# Changes to a minibinder against a bacterial VTC domain-containing protein

The target is a bacterial VTC domain-containing protein.

Target sequence: MALEYRNELKYVVSSRQIAILRNRIRPLMALDAHTGTKGKYTIRSVYFDDYRNICYLENADGTSPREKFRIRIYNADEKVIRLELKRKEGGKTHKDSCFLTFEQCQAFLTGEGMPCEDGYPPILQKFILKYRAERYRPKVIVEYEREPYVYKAGNVRVTFDTDIRSSNRVEAFFEKDLFARPVMPTGSHLMEVKYDEFLPDIIYNSLQADGLSQETFSKYYLCRRYNIGGVKKNGL

Starting binder: NDEEIKTMLRLLFIALFEADTDKEEAVKKLEDFMKKNGIDPDDVNVKIEYVDSGKGEIPVSLTVDFKDQ

The predicted pose of the binder on its target:
Amino acid sequence: MALEYRNELKYVVSSRQIAILRNRIRPLMALDAHTGTKGKYTIRSVYFDDYRNICYLENADGTSPREKFRIRIYNADEKVIRLELKRKEGGKTHKDSCFLTFEQCQAFLTGEGMPCEDGYPPILQKFILKYRAERYRPKVIVEYEREPYVYKAGNVRVTFDTDIRSSNRVEAFFEKDLFARPVMPTGSHLMEVKYDEFLPDIIYNSLQADGLSQETFSKYYLCRRYNIGGVKKNGL
Amino acid sequence: NDEEIKTMLRLLFIALFEADTDKEEAVKKLEDFMKKNGIDPDDVNVKIEYVDSGKGEIPVSLTVDFKDQ
């Protein structure tokens, strides 16, 4: 099947800029009501990289990694677990995903892995093969609060990702009270803008009024580089 | 209990939204999730609202109402 790619723009934003932008986009975009009473949810992801750290090195050299694998849970809850593949080409992003059981996720977190079976979703089959052949292993947990907004024309999503933090304790992925160290300067957060073929002018203009400039940003790279206690990856 | 069920359904909805799951797939995944977790559809009304993105319908909100005891 043909892959569907979305455009993805990232901006480093202050708390004050978020407040201004929120007020501008709220009349135009629906706040995602599935967040309950807070308008946000917690995203916790564990990212995988091969034994050579190819995804990390590609970010360090200024090239986009072709593929990133992560396992993601929401509100620190084990009931819904997603394996995700994120692929970037020329500023566009494609995501593929499948659900995992708790036991499957634990097998990948502990180094045990899984035998490949023909009945598995293609993304899981691919991940199993990468896990074996290239020794993809969990490297870092990334956690943040997400406040999402949706606009139907152009399939636009604007998210404010706040309190971005990391933990090297990948074995603790399911701990409710995981300690994670902030990785952004105080008061600095991320705005992500995702859209299909075009970004409507009304949304674009609302985002440009603050003089924001697009930046290259990778939560994975930032969290790998910003190690608590100065712990370093070997020669990469 | 009702709060536990509501929490589980919201969690599933977040995952469907994050995955850009289309309406047909979202309905199937909701039904499978309720069966797996013993959530009786006679006890709860679950409504997902969608917007038309031009490439399909995208889930944007979840409403859960529990029926009379």

Every structure and binding outcome here is a computed prediction, with no experimental measurement behind it.

## E18P

Binder Glu18, in helix 1, forms salt bridges with target Arg72 and Arg146, rests against Tyr41 and Tyr74, and hydrogen-bonds to Tyr41 and, through its backbone, Lys95. The E18P mutant is expected to bind far less avidly than the starting design, which remains our reference.

The variant cannot be placed reliably on the target. Proline removes the charge and lacks the amide hydrogen a helix needs, so both side chain and backbone probably suffer.

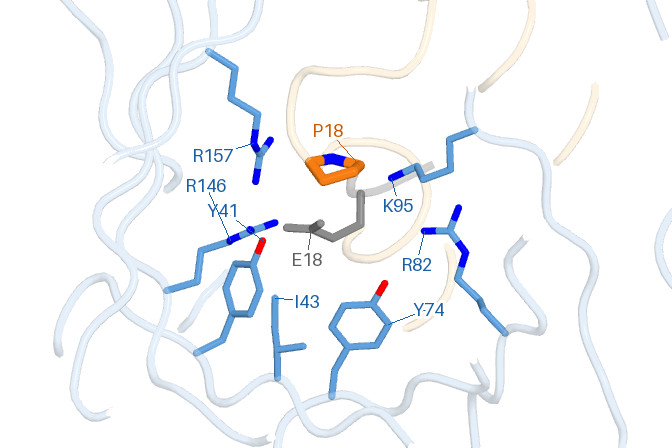
E18P with target residues including Tyr41, Tyr74 and Arg146; the old side chain is gray, the new one orange and the target's residues blue. These views use one predicted model apiece and draw its polar contacts as dashes; the discussion ignores those that don't recur across predictions.

## L16Y

Binder Leu16, in helix 1, only grazes target Phe99. With L16Y, the predicted hold on the target is far looser than the reference's.

Tyr16 finds no lasting partner, and target Val80 trades its contact with binder Phe33 for one with Met8. These small shifts hardly explain the loss; perhaps the larger ring disturbs the binder's own packing.

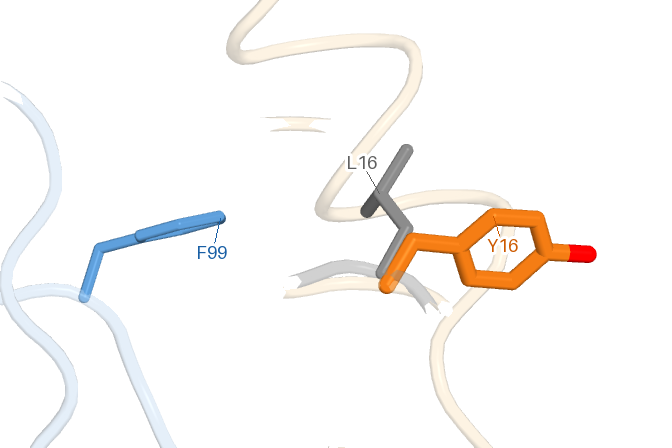
L16Y beside target Phe99.

## D52P

Binder Asp52, in strand 1, makes marginal contact with target Lys152. The D52P variant is predicted to show stronger binding than the reference, and the change is carried forward.

Pro52 merely brushes target Asn155 and Asp196, but its neighbors rearrange. Binder Glu49 gains a salt bridge with target Lys152, and binder Ser53 exchanges packing against target Asn155 for a hydrogen bond to Asp196, which loses contact with binder Lys55. Proline may restrict the backbone to a shape that favors these polar pairings.

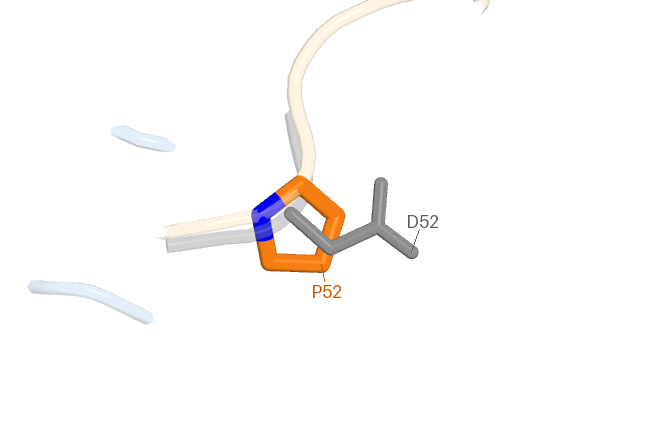
D52P in an overlay of the two binders, with no target residue near enough to draw.

## S61R

Binder Ser61, in strand 2, lies against target Asp32. S61R is predicted to leave the binder about as potent at binding as the D52P reference, and is not kept.

Arg61 adds a salt bridge to target Asp32, but the binder's Glu49 bridge and Ser53 bond to target Asp196 disappear. The gain and losses plausibly cancel.

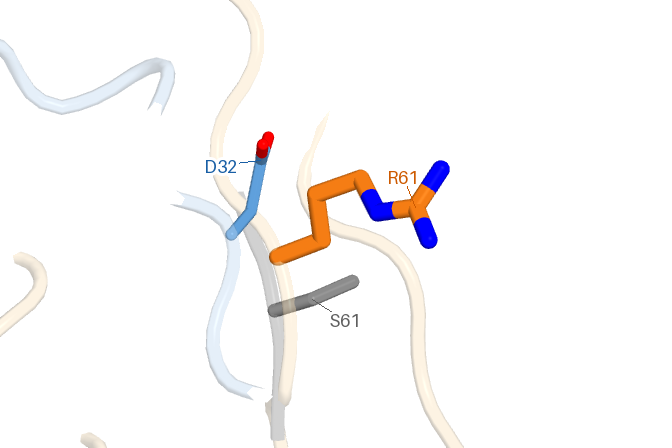
S61R beside target Asp32.

## F17V

Binder Phe17, in helix 1, nestles against target Pro148, Val150 and Arg157, and its backbone hydrogen-bonds to that arginine. F17V versus the reference: weaker predicted binding.

Val17 only skims target Asp32 and Arg157, and the arginine switches its salt bridge from binder Asp20 to Glu18. Valine is hydrophobic but probably too short to cover the patch that the ring occupies.

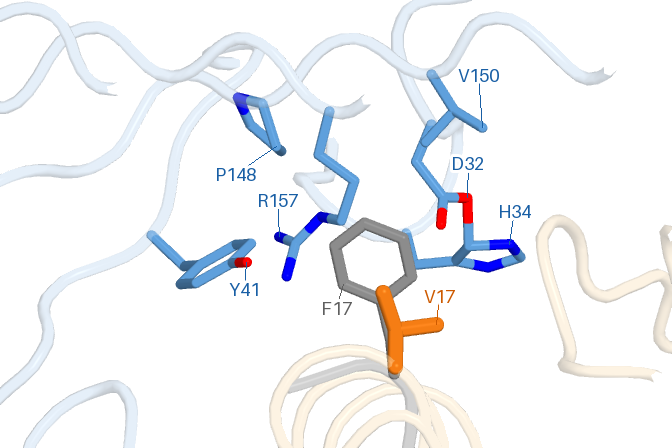
F17V with target residues including Pro148, Val150 and Arg157.

## I14Y

Binder Ile14, in helix 1, sits against target Tyr41 and Tyr74. In terms of predicted binding, I14Y makes the binder inferior to the reference.

Tyr14 touches the same rings, and binder Ser53 regains contact with target Asn155, so the contacts do not explain the decline. A compact aliphatic side chain may simply fit here better.

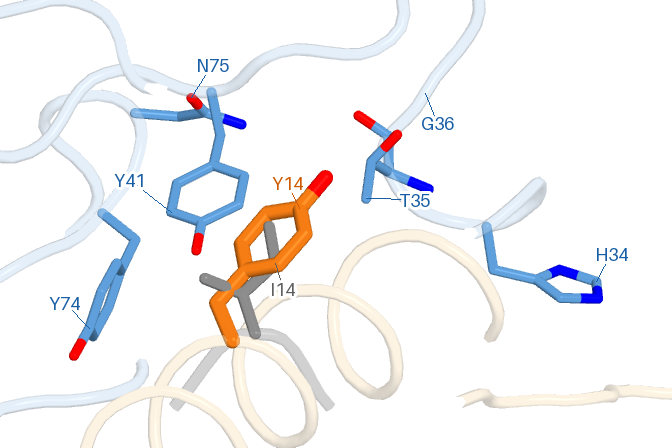
I14Y with target residues including His34, Tyr41 and Tyr74.

## F17Q

Glutamine now replaces binder Phe17, the ring covering target Pro148, Val150 and Arg157. The F17Q mutant is expected to bind less avidly than the reference.

Gln17 hydrogen-bonds to target Asp32 and Arg157 but leaves Pro148 and Val150, and the Arg157 bridge again moves from binder Asp20 to Glu18. Together with F17V, this suggests that the site needs broad nonpolar contact, which the hydrogen bonds do not replace.

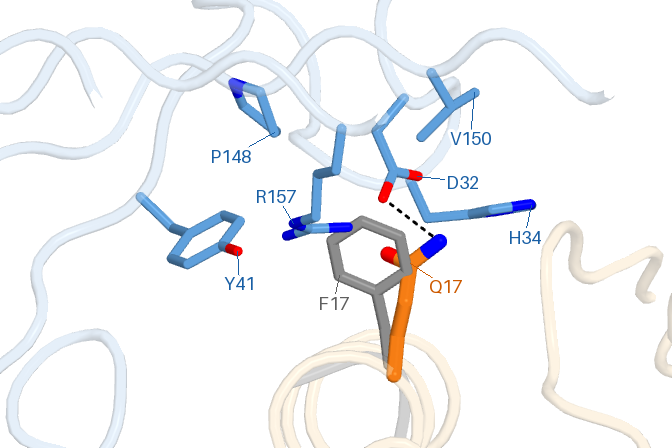
F17Q with target residues including Asp32, Pro148, Val150 and Arg157.

## M8D

Binder Met8, in helix 1, leans on target Lys79. With M8D, the computed hold on the target is tighter, so the reference now carries M8D/D52P.

Asp8 keeps the contact with target Lys79 and adds a salt bridge to it. It also lies near target Asp77, a like charge, but attraction to the lysine apparently outweighs that repulsion.

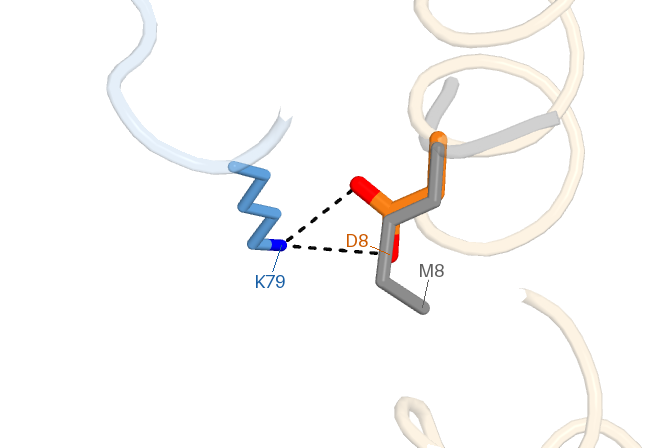
M8D beside target Lys79.

## R10E

Binder Arg10, in helix 1, rests on target His34. The R10E variant is expected to show binding on par with the reference, so Arg10 stays.

Glu10 leaves the histidine and just reaches target Gly36. Tolerance of a charge reversal suggests that this position contributes little.

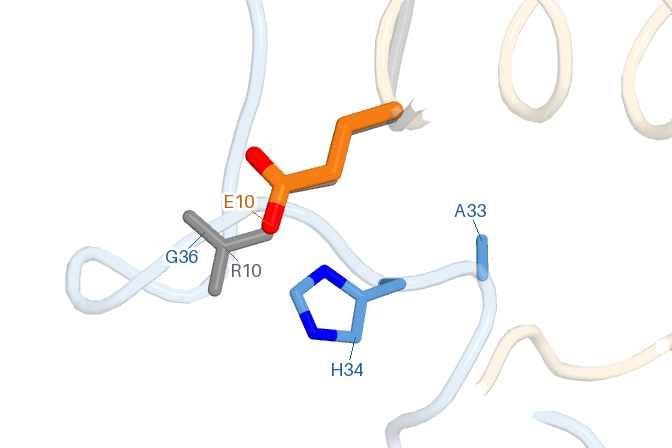
R10E with target Ala33, His34 and Gly36.

## T21D

Binder Thr21, in the loop after helix 1, lightly touches target Arg82. T21D is predicted to render the binder far less potent at binding than the reference.

Asp21 grazes target Met1 and forms no bridge with Arg82. Elsewhere, binder Glu49 loses its bridge to target Lys152, and binder Ser53 returns to target Asn155. That seems too little for so large a loss; another acid near binder Glu18 and Asp20 may distort the loop.

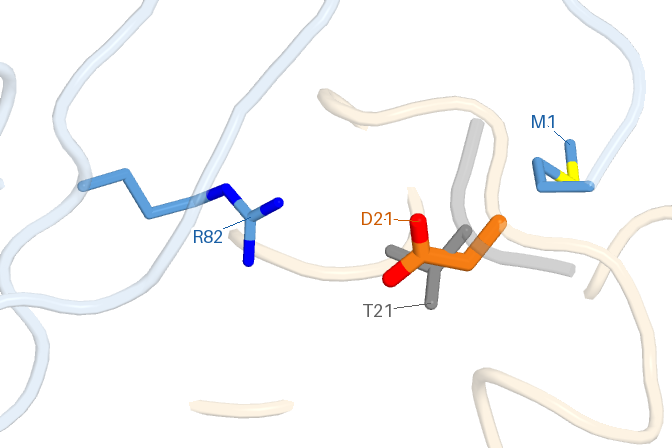
T21D with target Met1 and Arg82.

## D20E

Binder Asp20, in the same loop, forms salt bridges with target Arg6 and Arg157. D20E versus the reference: equivalent predicted binding, so Asp20 stays.

Glu20 keeps both bridges and lies along both arginines, while binder Glu18 adds packing against target Arg146. The charge probably matters more than the length of the side chain.

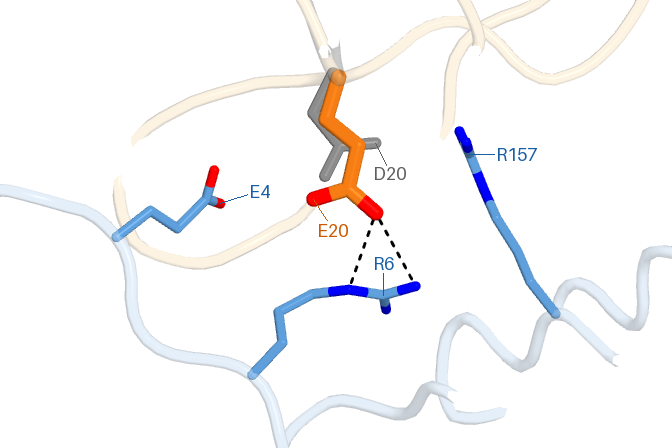
D20E with target Glu4, Arg6 and Arg157.

## K55I

Binder Lys55, in the loop between the strands, shares a backbone-to-backbone hydrogen bond with target Met1. In modelled binding, K55I puts the binder on par with the reference, and it is not adopted.

Ile55 has no persistent target contact, which suggests that this bond to the end of the target chain is dispensable.

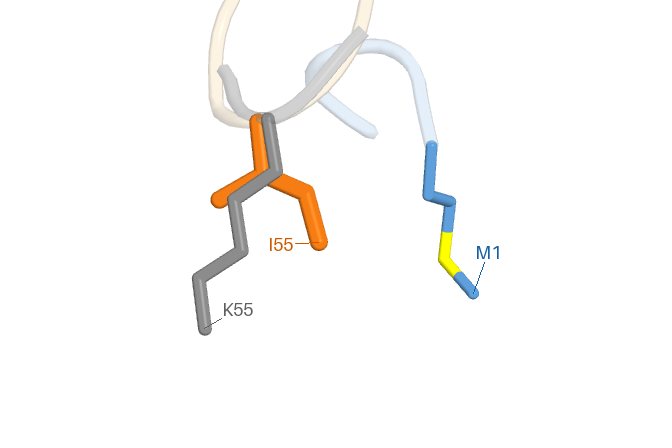
K55I beside target Met1.

## K55L

Leucine next replaces binder Lys55, whose backbone pairs with target Met1. The K55L mutant is predicted to bind much as the reference does, so Lys55 stays.

Leu55 keeps the backbone bond and packs against the methionine. Binder Arg10 and Ile14 gain contacts with target Ala33 and His34, respectively, while binder Glu18 loses its bridge to target Arg72. Both substitutions suggest that the side chain at position 55 matters little.

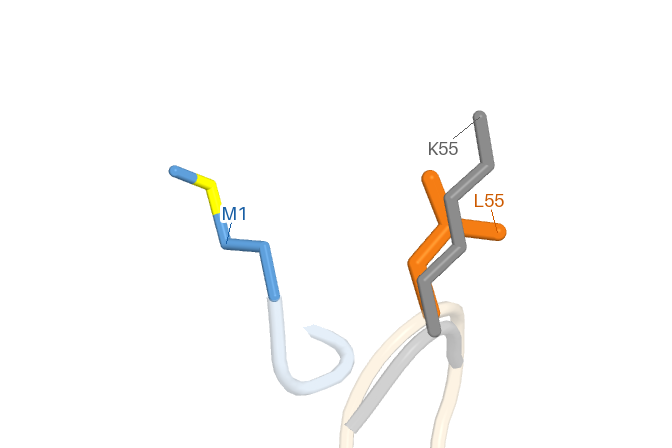
K55L beside target Met1.

## K29I

Binder Lys29, in helix 2, lies against target Phe99. With K29I, the modelled hold is neither clearly tighter nor looser, and the reference stands.

Ile29 meets the same ring. The contact probably needs only a hydrocarbon surface, which lysine's long chain also supplies.

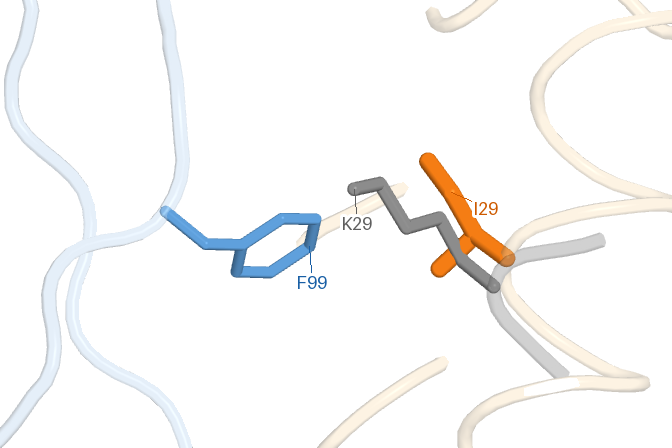
K29I beside target Phe99.

## I58V

Binder Ile58, in strand 2, sits against target Asn155. The I58V variant is expected to match the reference in binding, and it is not kept.

The shorter Val58 scarcely reaches that asparagine, but binder Val51 now contacts it, possibly compensating.

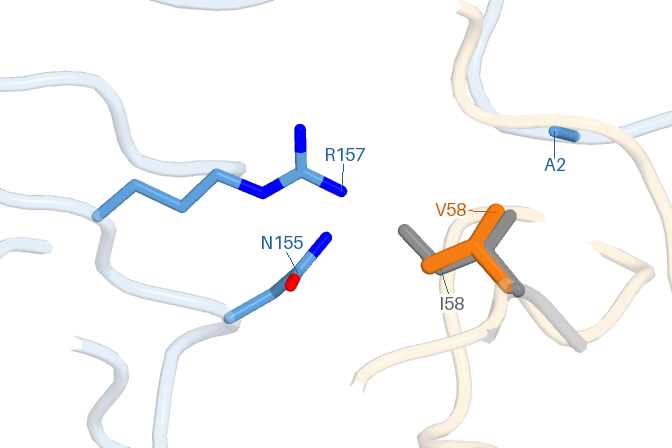
I58V with target Ala2, Asn155 and Arg157.

## M8D/D52P and what the target wants

The best design overall is M8D/D52P. Its predicted binding is stronger than the starting design's, and its interface is modelled with confidence.

Final sequence: NDEEIKTDLRLLFIALFEADTDKEEAVKKLEDFMKKNGIDPDDVNVKIEYVPSGKGEIPVSLTVDFKDQ

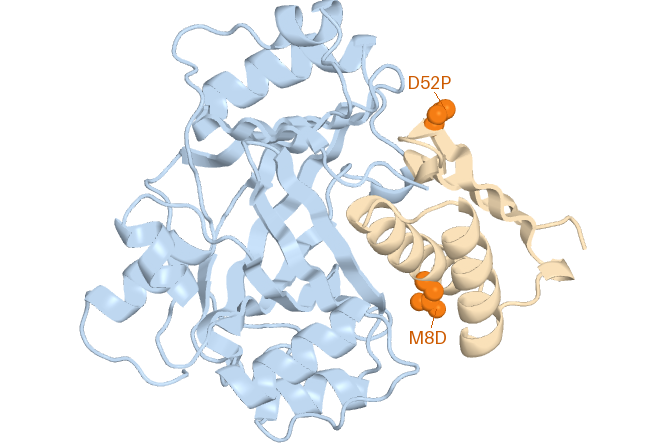
The whole complex, with the target pale blue, the binder pale orange and the M8D/D52P side chains as orange spheres.

The predictions favor an interface built on binder helix 1 and the loop after it. Position 17 does best with a broad hydrophobic ring over target Pro148 and Val150, and position 14 prefers isoleucine to tyrosine against target Tyr41 and Tyr74. Acids suit positions where they reach the target's basic residues: Asp8 for Lys79, Glu18 for Arg72 and Arg146, and either acid at 20 for Arg6 and Arg157. Along the binder's strands, proline is favored at 52, probably because it helps Glu49 and Ser53 engage target Lys152 and Asp196.

Binder positions 10, 29, 55, 58 and 61 tolerate the substitutions tried, without clear predicted gain. The predictions argue against valine or glutamine at 17 and tyrosine at 14. They argue most strongly against proline at 18, tyrosine at 16 and aspartate at 21, even though the last two positions hardly touch the target.